# Mutating a minibinder against Lawsonella phosphoglycolate phosphatase

A histidine on a helix, flanked by hydrophobic side chains and an arginine, marked the binding site on phosphoglycolate phosphatase from Lawsonella. Beside that helix ran a strand with backbone groups available for pairing. All structures and binding outcomes described here were computed rather than measured.

Target sequence: MRGLIIDYAGVLEGPGADAESWKLLLSELRMNGIGIAVLTNIDSFDVPADLARWKETGYVDEIVMSSEIGVEKPDFEAFYAACRALGEDHKDCVCVDDSIENIHAAVRAGLIGVLYTAYDRTEAELRPLFNLH

Starting binder, 69 residues: RRRIEMSGVFGGADPDVLDAFFAEAEALQAEVLEAGLSREEADARFAALKAKYNSEENRIRVDFVLKED

The two are predicted to dock like this:
């Protein structure tokens, strides 16, 4: 796999998130040439400061907001826009999201879907997909 | 408060199989949360759903954990 499309709310931030562990894993993925994009449904055109810091500090390559692209998850075009932001084919991308509806749509759009419930479980699922150990 | 954690990897599966799985999973989760199935009943129902869909043919690898807060 070549790209990771990751939700912000409920995955990188909020209850059940483990931001410090995510920072370590995302850094390892980027060191191995994997593109990282955040895909978030948000009405504001202003990037939230906490979200912007993920890109500014080098953990995330791209931030894709529904307000910027004019479509939102679970619309297939939201996933395709995130993949294009990374310059990757959607068939080479993994989507991590805590919404069953969004994962169902991502998989129907041709991505691999990983449903987020807890950091440790999700890490164990992502490592084989990206050939990490 | 009860919640259900579903985890898994989904990709490459037949679209009809994926649609059936997500519909059954949503219906079972609603029943467990709204009808208040016992933990034993919920665990048995999730194990059956997992056994039905976890296969190399379906390209679905899922697991379910019932949590109580």
């Amino acid at each position: 796999m070549r790209g990771l499309i990751i939700d912000y709310a409920g995955v990188l931030e909020g209850p059940g998130a483990d931001a410090e562990s995510w920072k370590l894993l995302l850094s390892e993925l980027r060191m191995n040439g994997i593109g990282i994009a955040v895909l978030t449904n948000i009405d504001s055109f202003d990037v939230p400061a906490d979200l912007a810091r993920w890109k500014e500090t080098g953990y995330v390559d791209e931030i894709v907001m529904s307000s910027e692209i004019g479509v939102e998850k679970p619309d297939f075009e939201a996933f395709y826009a995130a993949c294009r932001a990374l310059g990757e084919d959607h068939k080479d991308c993994v989507c991590v999201d805590d919404s069953i509806e969004n994962i169902h749509a991502a998989v129907r759009a041709g991505l691999i879907g990983v449903l987020y419930t807890a950091y440790d479980r999700t890490e164990a699922e992502l490592r084989p997909l990206f050939n990490l150990h | 408060r009860r919640r259900i954690e579903m985890s898994g990897v989904f990709g490459g599966a037949d679209p009809d199989v994926l649609d059936a799985f997500f519909a059954e999973a949503e219906a079972l989760q609603a029943e467990v949360l709204e009808a208040g199935l016992s933990r034993e009943e919920a665990d048995a129902r999730f194990a059956a759903l997992k056994a039905k869909y976890n296969s190399e043919e379906n390209r679905i690898r899922v697991d379910f954990v019932l949590k109580e807060d």

In the starting design, which served as the first lead, binder G8 and F10 formed backbone hydrogen bonds with target L115 and G113. From the binder's first helix, L18 and F22 rested against the target helix, while D19 engaged its histidine, H104, and its arginine, R108. Below, residues numbered 100 or higher belong to the target and the rest to the binder.

## 1. F10Y+F22H

The F10Y+F22H candidate ranked worse than the starting design. F10 had packed against target I103 and V107, and F22 against I100 and H104; the mutant could not be placed reliably. Both mutations added polarity at largely hydrophobic contacts, a plausible cost, although their effects were not separated.

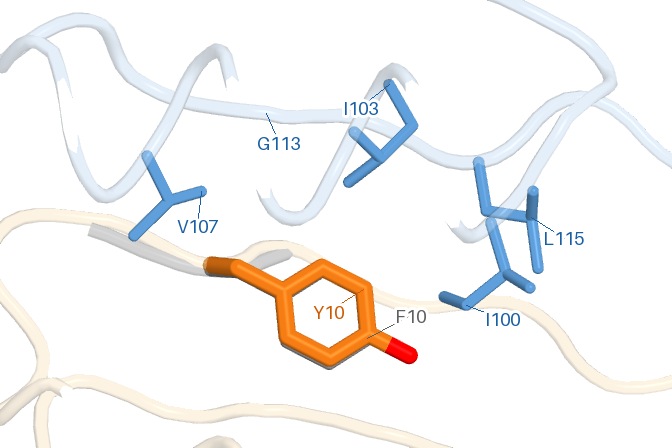
F10Y near target I100, I103, V107, G113 and L115, with the old side chain gray, the new one orange and target residues blue. Throughout, dashed lines are the polar contacts of just the one model drawn; the text follows the consensus of the predictions, so the two can differ.

## 2. D19Y

Predicted affinity fell with D19Y. The aspartate had hydrogen-bonded to target H104 and formed a salt bridge with R108. Tyrosine yielded no dependable binding geometry, perhaps because a bulky, neutral ring suited this polar pair poorly.

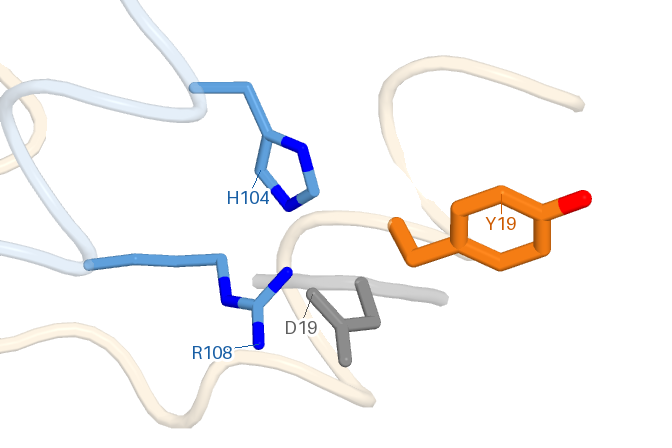
D19Y beside target H104 and R108.

## 3. S7H+D19N

S7H+D19N ranked about level with the current lead and was not kept. Where S7 had only grazed the target, H7 hydrogen-bonded to T117 and lay against T117 and R121. N19 retained the bond to H104 but, being neutral, lost the R108 salt bridge. A gain may have offset a loss, or both effects may have been small.

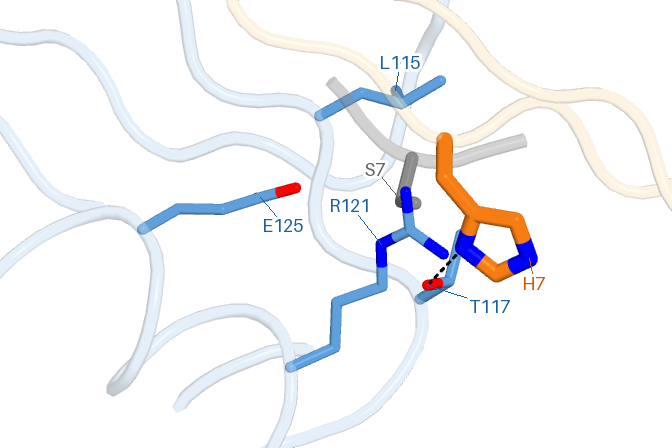
S7H with target L115, T117, R121 and E125.

## 4. F10N

F10N ranked worse than the current lead. Phenylalanine had combined a backbone bond to target G113 with packing against I103 and V107, whereas the mutant's position was uncertain. Asparagine can make the same backbone bond in principle, so the missing hydrophobic ring was the likelier cause.

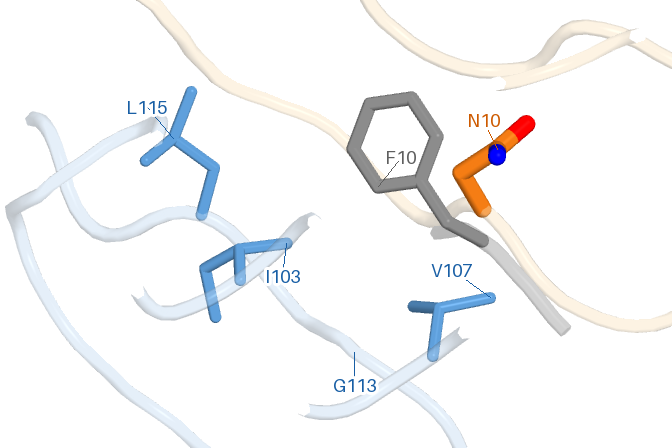
F10N overlaid on the earlier design's pose, with target I103, V107, G113 and L115.

## 5. G11K

G11K left predicted affinity essentially unchanged, and the current lead stayed. This loop glycine had only brushed target V107, L111 and I112. The lysine variant was not placed with confidence, so contacts could not explain the tie.

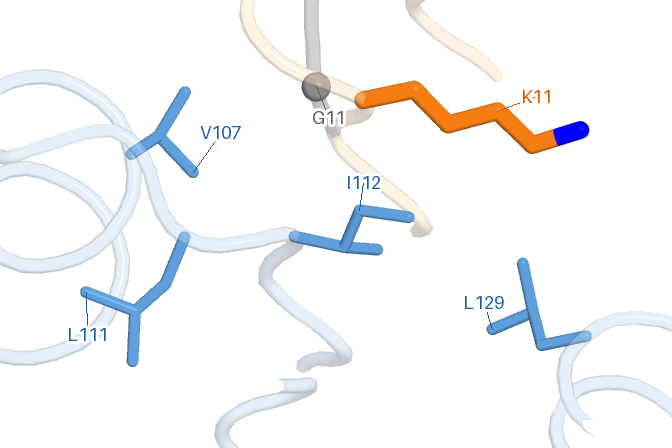
G11K near target V107, L111, I112 and L129.

## 6. D19L+E26T

Together, D19L+E26T lowered predicted affinity. No reliable complex emerged, but leucine can reproduce neither the aspartate's hydrogen bond to target H104 nor its salt bridge with R108. E26, farther along the same binder helix, had made no consistent target contact. That made D19L the more likely cause, without excluding E26T.

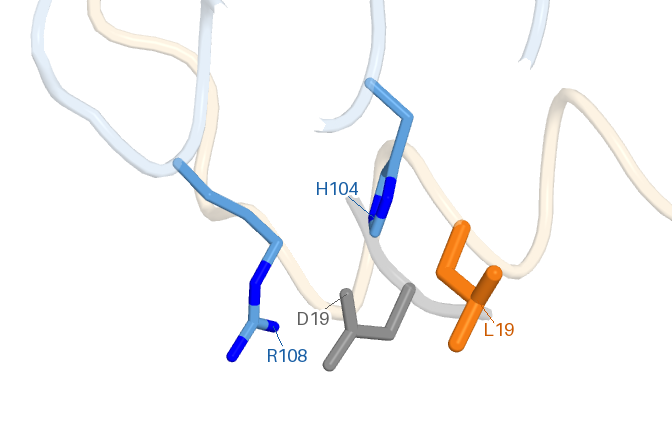
D19L alongside target H104 and R108.

## 7. A13P

The A13P candidate ranked far better and became the current lead. Alanine in this loop had lacked a stable target contact, whereas proline packed against V107, and binder L18 gained contact with R108. Because its ring restricts the backbone, proline may have steadied the loop between strand and helix while also covering hydrophobic surface.

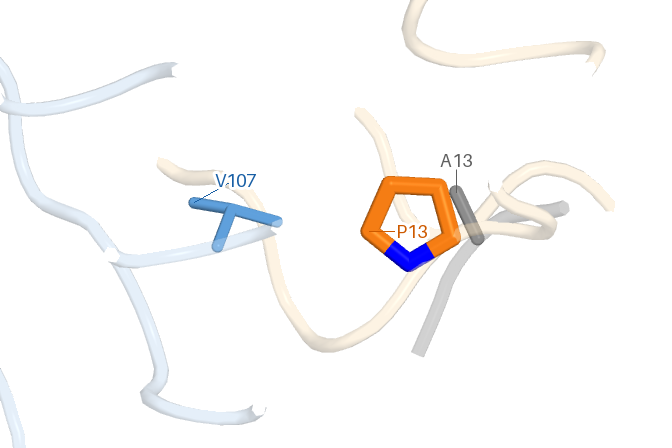
A13P next to target V107.

## 8. G8L

With G8L, the design ranked worse than the current lead, which now carried P13. Leucine preserved the backbone bond to target L115 and added packing against that residue. Binder M6 also gained a backbone hydrogen bond to T117, and R61 a salt bridge with E125. However, S7 lost its packing against T117 and R121, as did L18 against R108. The added bulk apparently shifted the interface at a net cost.

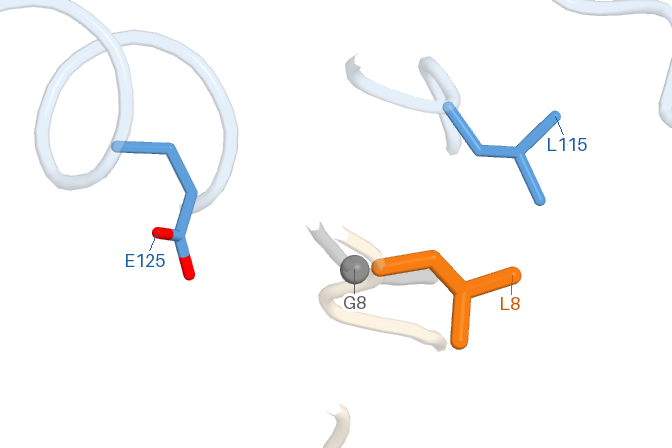
G8L with target L115 and E125.

## 9. V9L+D63Y

Predicted affinity fell sharply for V9L+D63Y. V9 had sat against target V114 and E125, and D63, on the binder's second strand, had formed a salt bridge with R121. The candidate's binding mode was unresolved. Tyrosine removed a complementary charge and leucine may have fitted the strand poorly, but neither was tested alone.

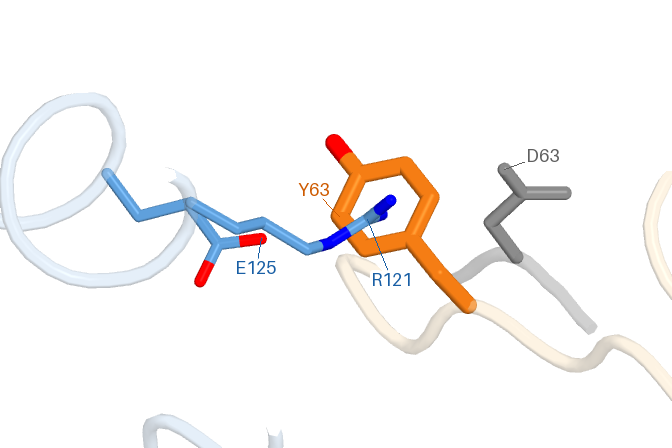
D63Y superimposed on the earlier design's pose, with target R121 and E125.

## 10. G12N+R45A

G12N+R45A raised predicted affinity, and both mutations joined P13 in the current lead. Neither position 12, in the loop, nor position 45, in the second helix, touched the target consistently before or after. Binder D19 lost some packing against R108 but kept its salt bridge. The contacts did not explain the gain, and neither mutation could be credited individually.

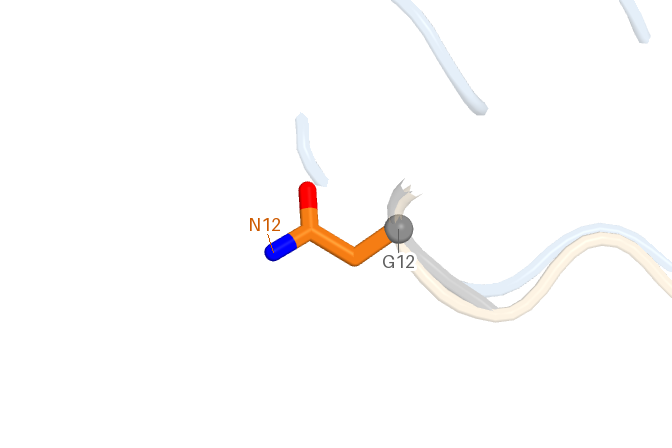
G12N, with no target residue near enough to be drawn.

## 11. V9A+R61E

The V9A+R61E candidate ranked far worse than the current lead. Alanine still touched target E125 but no longer reached V114. Position 61, on the second strand, had no persistent target contact in either form. Lost hydrophobic packing was a plausible cause, although reversing a charge in the vicinity of acidic E125 could also have contributed.

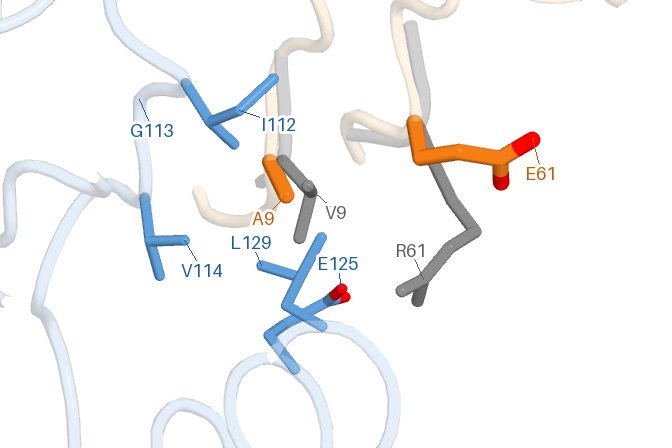
V9A+R61E with target I112, G113, V114, E125 and L129.

## 12. D19T

D19T caused a large fall in predicted affinity. The aspartate's links to target H104 and R108 gave way to a complex too uncertain to interpret. Although polar, threonine is uncharged, short and branched near the backbone, so it probably could not engage this pair as aspartate had.

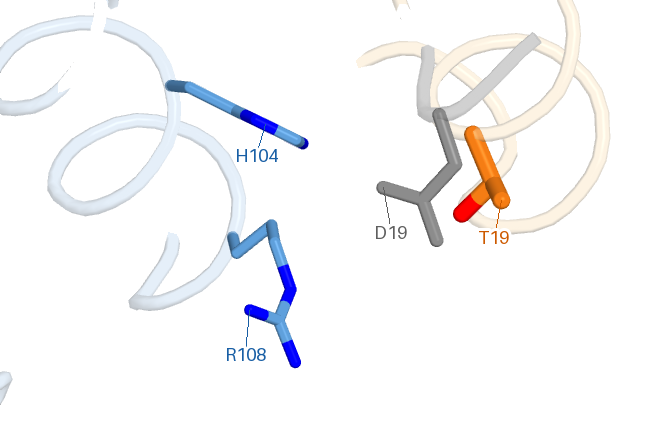
D19T near target H104 and R108.

## 13. D19E

Predicted affinity rose with D19E, which was carried into the current lead. Glutamate made the same hydrogen bond to target H104 and the same salt bridge with R108, so new partners did not account for the rise. Its extra methylene may have allowed better geometry, and glutamate generally suits a helix better than aspartate does.

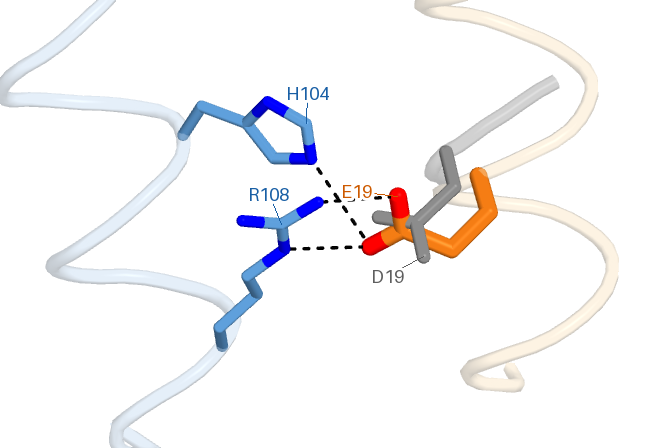
D19E with target H104 and R108.

## 14. G8E

G8E ranked far worse than the current lead. E8 kept the backbone bond to target L115, packed against I100, H104 and L115, and hydrogen-bonded to H104. Meanwhile, binder E19 lost its own bond to H104, L18 lost its packing there, and S7 ceased to pack against T117. The new glutamate appeared to compete for the histidine, displacing more useful interactions.

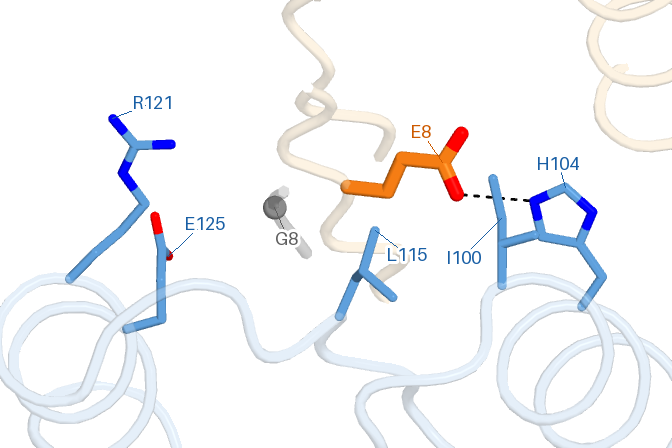
G8E among target I100, H104, L115, R121 and E125.

## 15. P13G

Predicted affinity fell steeply with P13G. Proline's contact with target V107 disappeared, and glycine made no lasting contact in its place. Together with the earlier result for alanine, this suggested that the ring supplied useful packing, loop rigidity or both.

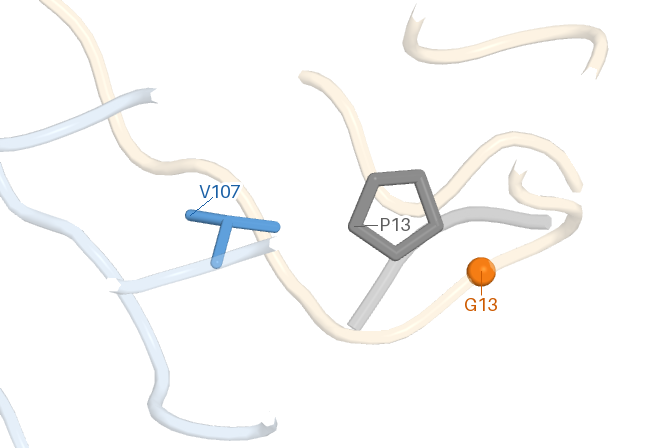
P13G beside target V107.

## 16. G8H

Against the current lead, G8H ranked far worse. Glycine had paired with the backbone of target L115, but the histidine variant had no trustworthy placement. Hydrophobic, acidic and aromatic replacements had all ranked lower here, suggesting that a sizeable side chain could not fit without disturbing its neighbors.

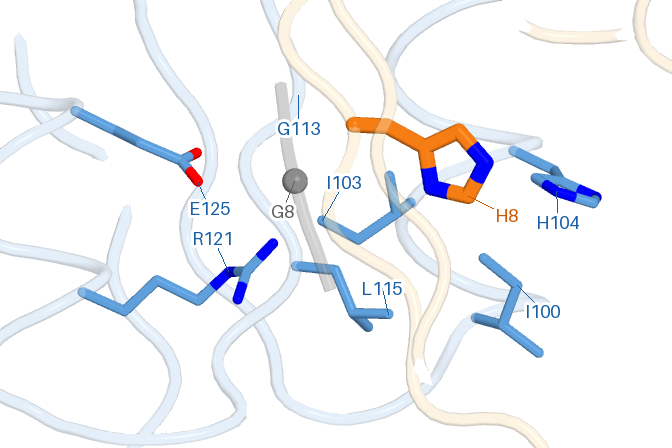
G8H with target I100, I103, H104, G113, L115, R121 and E125.

## The resulting design and the target's preferences

The best design carried G12N+A13P+D19E+R45A. It ranked far better than the starting design, and its interface was predicted with confidence.

Final binder: RRRIEMSGVFGNPDPDVLEAFFAEAEALQAEVLEAGLSREEADAAFAALKAKYNSEENRIRVDFVLKED

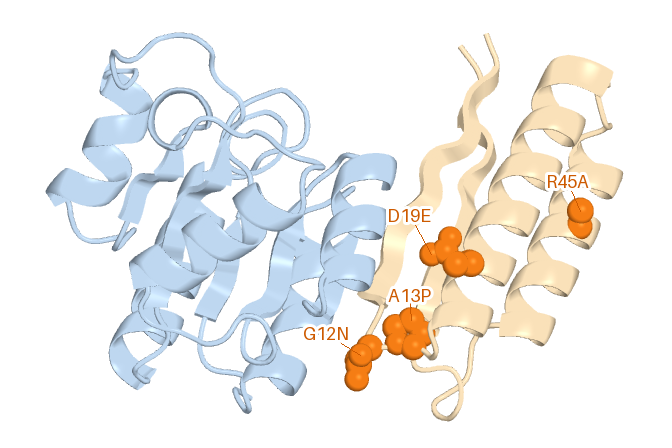
The whole final complex, with the target pale blue, the binder pale orange and side chains that differ from the start as orange spheres.

The predictions favored a binder strand paired with target L115 and G113 through the backbones of positions 8 and 10. They preferred glycine at 8, valine at 9 against V114, and a nonpolar aromatic ring at 10 over I103 and V107. Proline at 13 covered V107, and an acidic residue at 19, preferably glutamate, engaged both H104 and R108. Support came from M6 against I100 and L115, L18 and F22 along the target helix, and S7 and D63 at R121. Evidence for positions 7, 9, 22 and 63 came only from paired mutations, and M6 and L18 were never varied.

The predictions argued against bulk at position 8, added polarity at 10, alanine or glycine at 13, and tyrosine, leucine or threonine at 19. They also disfavored new contacts that came at the expense of established ones around target H104, R108 and T117.